Interviewer: The target is the heme response regulator HssR from Staphylococcus saprophyticus, specifically its response regulatory domain: TCLIVDDDPKILEYVSKYIEREHFETIVQSSAENALSYLETHQVDIAIVDVMMGKMSGFELCKILKEDFDIPVIMLTARDALSDKEQAYLTGTDDYVTKPFEVKELMFRIKAVL

The starting antibody Fv is: VH: QVQLQESGPGLVKPSETLSLTCTVSGFSVSKNFLHWVRQAPGKGLEWLGVIKSRGITYYNTPFTSRLTISVDTSKNQFSLKLSSVTAADTAVYYCARMLIYRDAHWGQGTLVTVSS VL: EIVLTQSPDFQSVTPKEKVTITCRASQSDDSVLHWYQQKPDQSPKLLIKHATILQSGIPSRFSGSGSGTDFTLTINSLEAEDAATYYCQQLFDYRRTFGQGTKLEIK

Co-folded model of the target and the binder:
Amino acid sequence: TCLIVDDDPKILEYVSKYIEREHFETIVQSSAENALSYLETHQVDIAIVDVMMGKMSGFELCKILKEDFDIPVIMLTARDALSDKEQAYLTGTDDYVTKPFEVKELMFRIKAVL
Amino acid sequence: QVQLQESGPGLVKPSETLSLTCTVSGFSVSKNFLHWVRQAPGKGLEWLGVIKSRGITYYNTPFTSRLTISVDTSKNQFSLKLSSVTAADTAVYYCARMLIYRDAHWGQGTLVTVSS
Amino acid sequence: EIVLTQSPDFQSVTPKEKVTITCRASQSDDSVLHWYQQKPDQSPKLLIKHATILQSGIPSRFSGSGSGTDFTLTINSLEAEDAATYYCQQLFDYRRTFGQGTKLEIK
């Protein structure tokens, strides 16, 4: 089961449909808060998290998913919008994909993490 | 209802191995990161280490040569072994789930005395 | 390695007074800071998470503030039941580090 967290509904729909064609179940959430609420009662195998979200940043959500829930995370990022500190953080993370991205690349990374 | 409960001998002889078990209910040890903390009489809290879901451990530096933390998923338990103990290892030992976002949960603690 | 230093180590206080306890981290980083209360012969109890968020069930007289390297726990209008030892805790990269503790006693 793949959790997808992004505040853009077009991205959620596009990515989830492609991942489901690859025979993975998906759960989509439009905010970090909704994702955390879902995880209180459900389990997922991997999360795909947008860096730039409303109240709770994708970086904060990533840390919580890894440490509190033991879920591997792939971050979606737009490098042009990142500070130097945020770019350094990403070089130390498990995996990331830059926007714009091809869903084939995302699927390859999902399979490699699993 | 999340609960953690420490168990094991309350008295250990010097140079022997201190061995404790934490029995967990309300969550799976295989899906959580679990910690050991101790507190010598009249002293502060001292973090000993953590075991991650895949068995990877991180230990506090002074204990890397003597400390082993392990998990038994069939019994939903995790364990601590501290070798070559001295009187300085006398303490109350706690198991705990210490989280960033979610609530923390601690066992009630068990006193282990190292004495001849 | 990060060291947390609390101040004061000990304070004897009068009920209804305001109490302030500080915690200083030796390094500034992206770590999370929590505050714990521990009464004699009891397990530590989480009071405040993320430096400022009051844990459910904890009285509103407790509050936390600070960021970076300097953090403060405040008890407005101290009550007798608040006599305890207080610890700050840093959470970083699966590790947990505690300050040395601050003991509060009631006069």

Designer: The structures here are modeled, so every effect on binding is a prediction rather than a measurement.

Interviewer: Numbering each chain sequentially, with H: for heavy, L: for light and no prefix for the target, the first step is H:R102Y/L:F92R. H:Arg102 forms a salt bridge with Glu40 and contacts Asp68 and Phe69, while L:Phe92 grazes Glu67. Does the pair strengthen binding?

Designer: No, predicted binding weakens, so the start remains the parent. No reliable pose emerges to explain why.

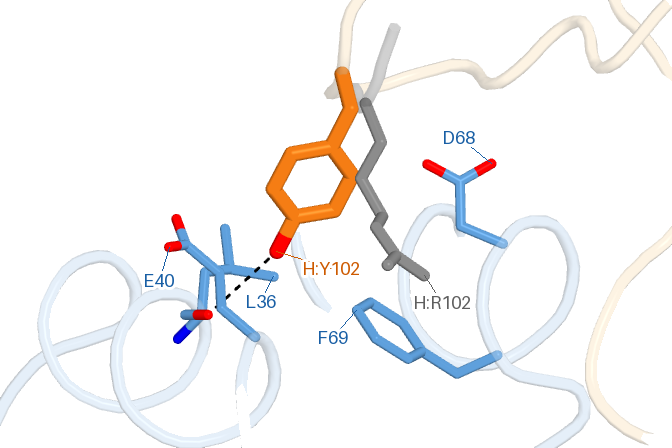
H:R102Y near target Leu36, Glu40, Asp68 and Phe69, with the old side chain gray, the new orange and the target blue. Throughout, dashed lines are the polar contacts of just the one model drawn; a bond that most other predictions lack is treated as absent in the text.

Interviewer: H:Phe33 rests against Glu67 and Asp70, and H:Ile100 against Lys63 and Glu67. Could you tell me whether H:F33H/H:I100L improves affinity?

Designer: Yes, predicted affinity improves, making this the parent. H:His33 hydrogen-bonds to Glu67's backbone, and H:Leu100 additionally reaches Ile64 while keeping the backbone bond to Asp68. Either the polar bond or the extra hydrophobic packing could be responsible.

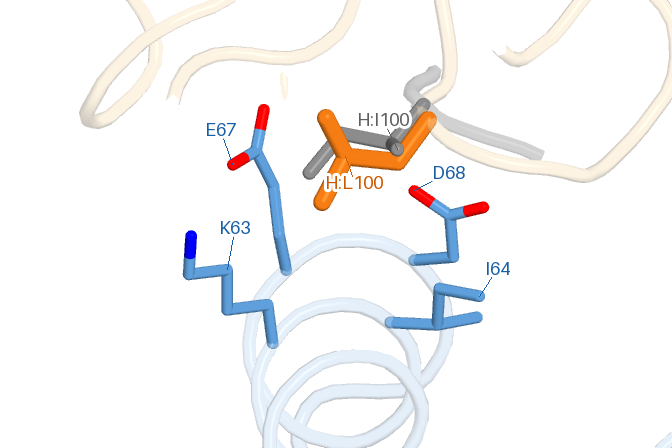
H:I100L beside target Lys63, Ile64, Glu67 and Asp68.

Interviewer: H:R102Y alone replaces the arginine paired with Glu40. Stronger or weaker?

Designer: Weaker, the prediction says. Tyrosine lies against Leu36, Glu40 and Phe69 and bonds to Leu36's backbone, but loses the salt bridge and the Asp68 bond. This acidic neighborhood probably prefers a positive charge.

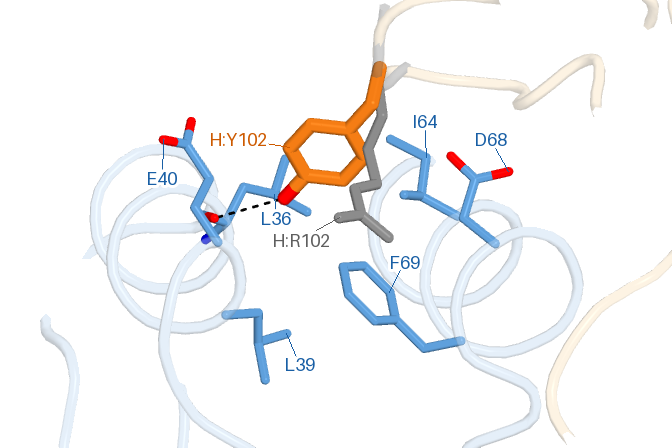
H:R102Y among target Leu36, Glu40, Asp68 and Phe69.

Interviewer: H:Leu100, in the third heavy-chain binding loop, covers Lys63, Ile64 and Glu67. Any benefit from H:L100S?

Designer: None. It's a large predicted liability, with no dependable pose. Serine is probably too small and polar to cover that stretch of helix.

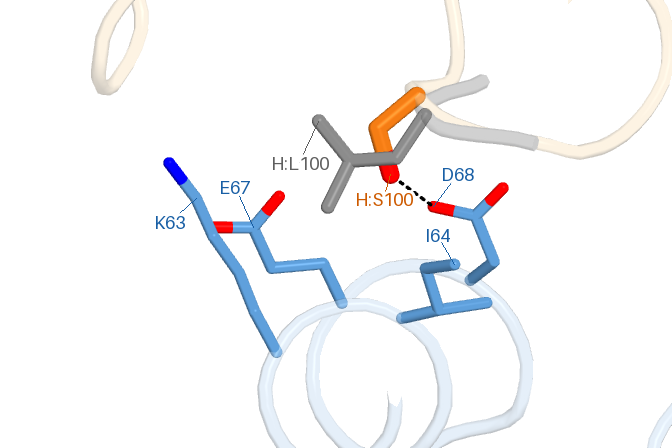
H:L100S beside target Lys63, Ile64, Glu67 and Asp68.

Interviewer: H:L100D/L:Y94H replaces the same leucine and a tyrosine touching Glu67. Does it bind more strongly than the parent?

Designer: No, computed binding weakens sharply, and its placement is uncertain. Glu67 and Asp68 may repel the aspartate, though the histidine could contribute too.

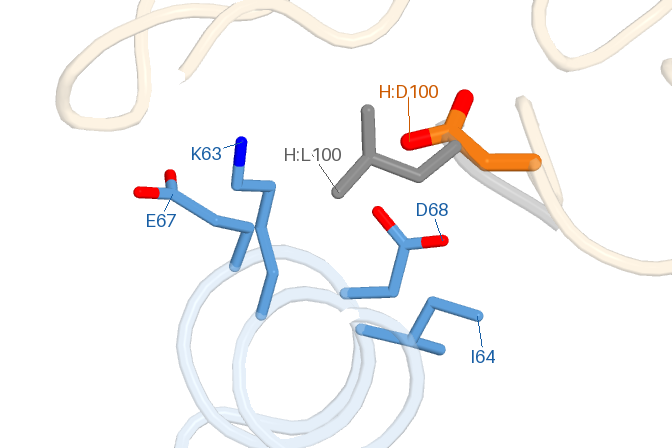
H:L100D near target Lys63, Ile64, Glu67 and Asp68.

Interviewer: L:Val32, in the first light-chain binding loop, makes no lasting target contact. Can you say whether L:V32F improves affinity?

Designer: Yes, modeled affinity improves, and this becomes the parent. The ring packs against Glu60, Lys63 and Ile64, apparently filling space valine cannot reach. Elsewhere, L:Asp30 gains a salt bridge to Lys85, while H:Arg102 loses its bridge to Glu40.

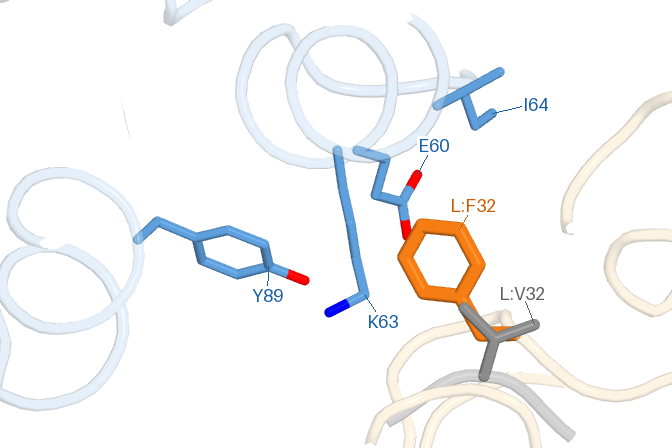
L:V32F with target Glu60, Lys63, Ile64 and Tyr89.

Interviewer: H:L100F/L:S28T changes the leucine on the helix and a serine that brushes Lys85. Which word fits, stronger or weaker?

Designer: Much weaker, by prediction. Phenylalanine keeps leucine's partners, and threonine makes no stable contact. The Lys85 bridge and one bond from H:Arg102 to Asp68 disappear, but the contacts don't fully explain so large a drop.

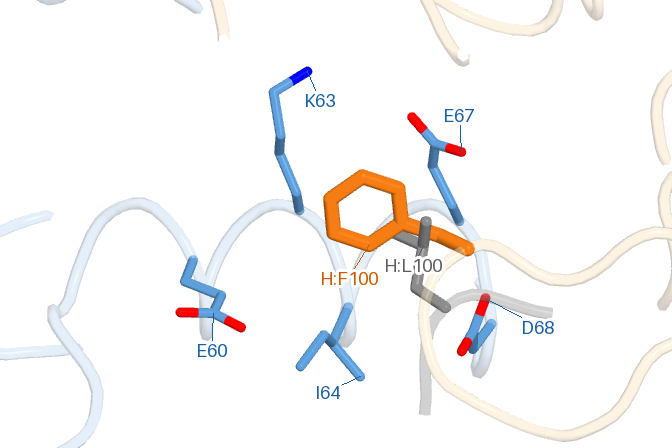
H:L100F beside target Glu60, Lys63, Ile64, Glu67 and Asp68.

Interviewer: L:Leu91 only skims Lys63, which H:Leu100 also contacts. Any benefit from H:L100V/L:L91Y?

Designer: None; it's a predicted liability. Tyrosine packs against Lys63 and bonds to Glu67, but the shorter valine loses Lys63, and L:His50 leaves Met56. Those losses may outweigh the gains.

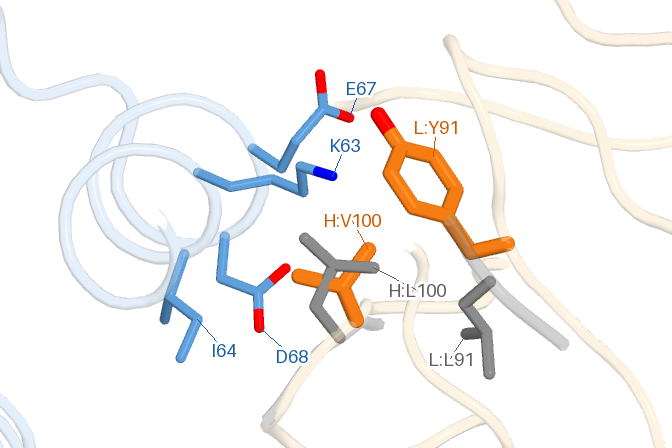
H:L100V/L:L91Y around target Lys63, Ile64, Glu67 and Asp68.

Interviewer: H:Tyr101 lies on Leu36 and Ile64. L:Asp30 pairs with Lys85 and bonds to Tyr89, close to the like-charged Glu60. Does H:Y101L/L:D30R bring stronger binding?

Designer: No, modeled binding weakens. Arginine finds Phe59 and a salt bridge with Glu86, but H:Leu101 misses Leu36. Reduced hydrophobic coverage is plausible, although neither change is isolated.

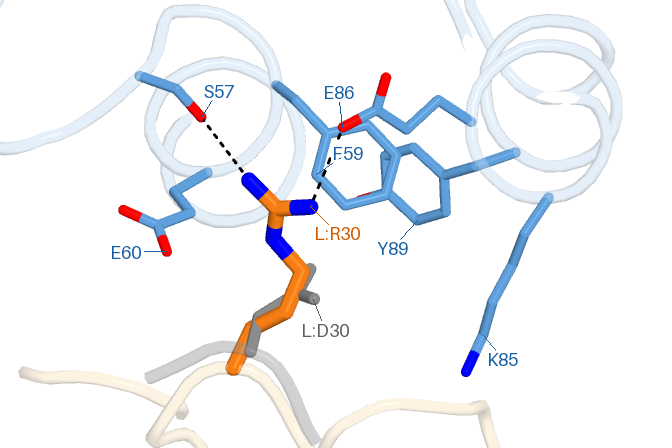
L:D30R among target Phe59, Glu60, Lys85, Glu86 and Tyr89.

Interviewer: The backbone of L:Phe92 hydrogen-bonds to Lys63. Could you tell me whether L:F92H improves affinity?

Designer: No, predicted affinity is about steady, so the parent stays. Histidine has no persistent contact, but salt bridges form from H:Arg102 to Glu40 and L:Asp30 to Lys63, perhaps compensating.

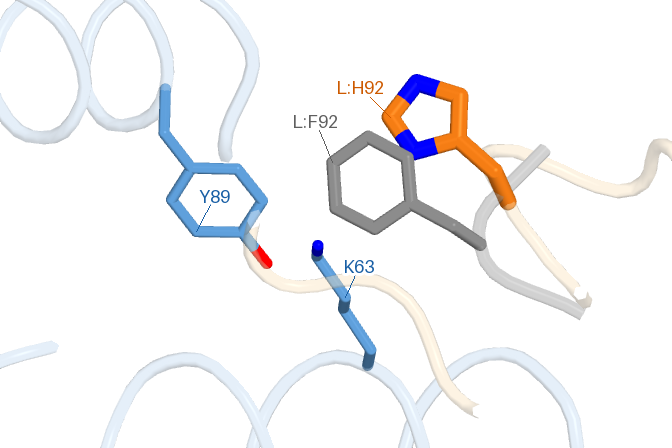
L:F92H near target Lys63 and Tyr89.

Interviewer: H:L100Y/L:D30G replaces the leucine over Ile64 and the aspartate paired with Lys85. Stronger or weaker?

Designer: Neither; they're predicted about equal, and the parent is kept. Tyrosine holds Lys63 and Glu67 but loses Ile64, while glycine scarcely reaches Glu60. New hydrogen bonds, H:His33 to Glu67 and L:His50 to Glu60, may offset the losses. A ring at H:100 thus seems tolerable in some settings.

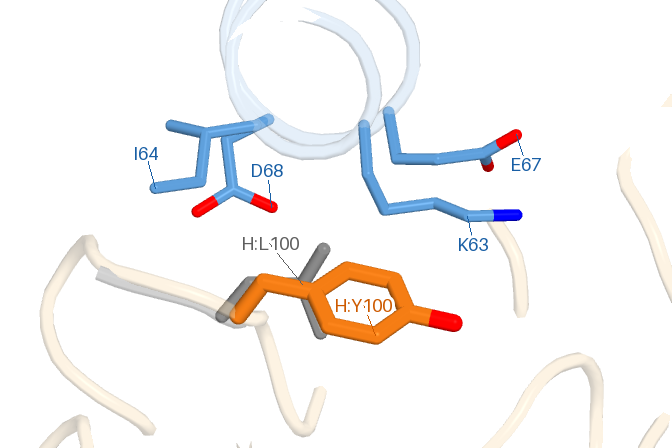
H:L100Y beside target Lys63, Ile64, Glu67 and Asp68.

Interviewer: L:Phe32 covers Glu60, Lys63 and Ile64, with L:Leu91 just reaching Lys63. Any benefit from L:F32E/L:L91K?

Designer: None. Expected binding is far weaker, and no trustworthy pose appears. Losing the ring and placing an acid near Glu60 could both hurt, as could a lysine near Lys63.

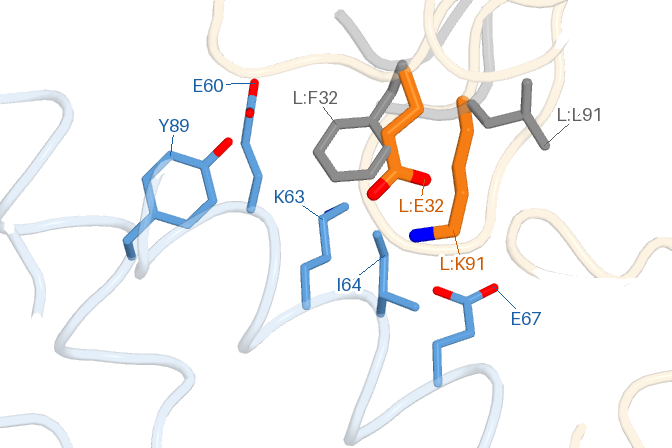
L:F32E/L:L91K laid onto the parent's pose, with target Glu60, Lys63, Ile64 and Glu67.

Interviewer: H:Leu99 touches Asp68, while H:Arg102 bonds to it and leans on Phe69. Does H:L99H/H:R102K strengthen binding?

Designer: Yes, stronger binding is predicted, and both changes carry forward. The new residues keep the same contacts, so the cause is unclear. The light chain's adjustments may help: L:Asp29 takes over the Lys85 bridge, and L:Asp30 pairs with Lys63.

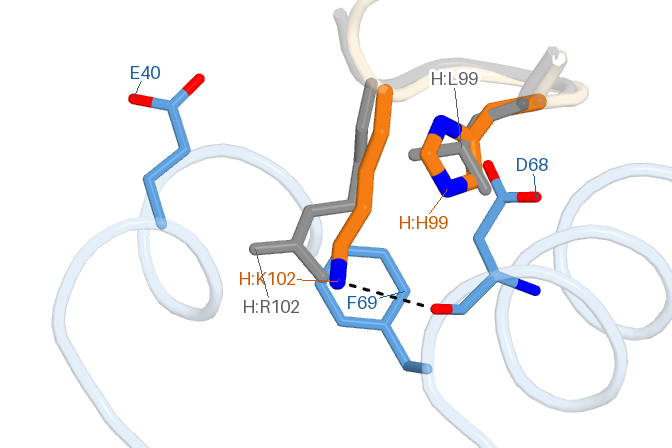
H:L99H/H:R102K near target Glu40, Asp68 and Phe69.

Interviewer: H:Y101R replaces the ring on Leu36 and Ile64. Can you say whether affinity improves?

Designer: No, computed affinity drops. Arginine reaches both residues, but H:Lys102 loses its bond to Asp68's backbone. A flexible, charged side chain probably suits this hydrophobic patch less than a broad ring does.

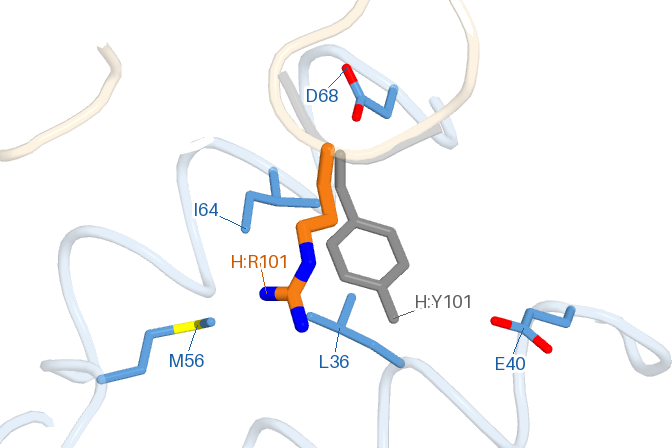
H:Y101R among target Leu36, Glu40, Met56, Ile64 and Asp68.

Interviewer: H:L100N/H:K102I changes the leucine on the helix and the lysine against Asp68 and Phe69. Stronger or weaker?

Designer: Far weaker in the model. Asparagine hydrogen-bonds to Glu67 and Asp68 but gives up leucine's packing. Isoleucine stays packed but loses the bond to Asp68's backbone, and the light chain's bridges to Lys63 and Lys85 vanish. The new polar bonds apparently cannot make up for all that.

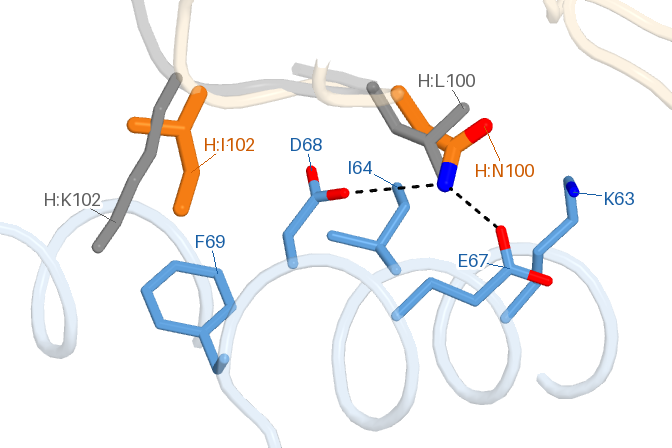
H:L100N/H:K102I with target Lys63, Ile64, Glu67, Asp68 and Phe69.

Interviewer: H:Tyr101 spans Leu36 and Ile64, and H:Lys102 holds Asp68. Any benefit from H:Y101V/H:K102R?

Designer: None; it's a predicted liability. Arginine reproduces lysine's contacts, but valine falls short of Leu36, and the same light-chain bridges go. Lost reach is a likely factor, though either change may contribute.

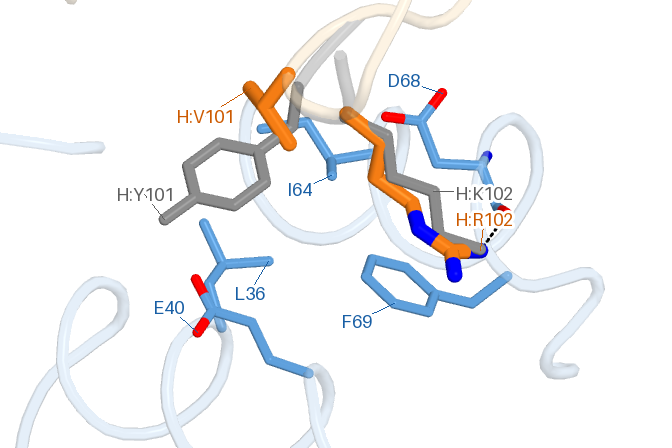
H:Y101V/H:K102R near target Leu36, Glu40, Ile64, Asp68 and Phe69.

Interviewer: Which design comes out best overall?

Designer: The one carrying H:F33H/H:L99H/H:I100L/H:R102K/L:V32F. Its predicted binding is far better than the start's, with moderate confidence in the interface. Its sequence is: VH: QVQLQESGPGLVKPSETLSLTCTVSGFSVSKNHLHWVRQAPGKGLEWLGVIKSRGITYYNTPFTSRLTISVDTSKNQFSLKLSSVTAADTAVYYCARMHLYKDAHWGQGTLVTVSS VL: EIVLTQSPDFQSVTPKEKVTITCRASQSDDSFLHWYQQKPDQSPKLLIKHATILQSGIPSRFSGSGSGTDFTLTINSLEAEDAATYYCQQLFDYRRTFGQGTKLEIK

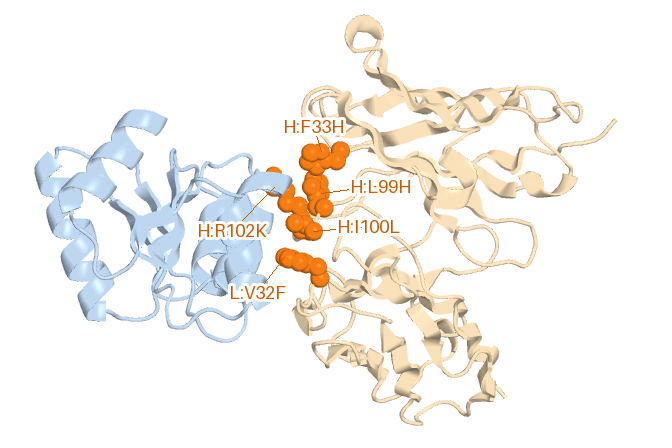
The final complex, with the target pale blue, the binder pale orange and side chains that differ from the start as orange spheres.

Interviewer: What does this target want from a binder?

Designer: The predictions favor hydrophobic cover over the helix from Glu60 to Asp68: phenylalanine at L:32, leucine at H:100, and tyrosine at H:101 extending to Leu36. The backbone of H:100 through H:102 anchors Asp68, with a positive side chain preferred at H:102. Histidines at H:33 and H:99 fit, though neither is assessed alone.

Around that core, they favor complementary charges: H:Lys52 and L:Arg96 for Glu67, and L:Asp29 and L:Asp30 for Lys85 and Lys63, respectively. They disfavor small polar residues at H:100, arginine at H:101 and tyrosine at H:102. Paired changes also argue, less directly, against shrinking H:101 or putting charges at L:32 and L:91.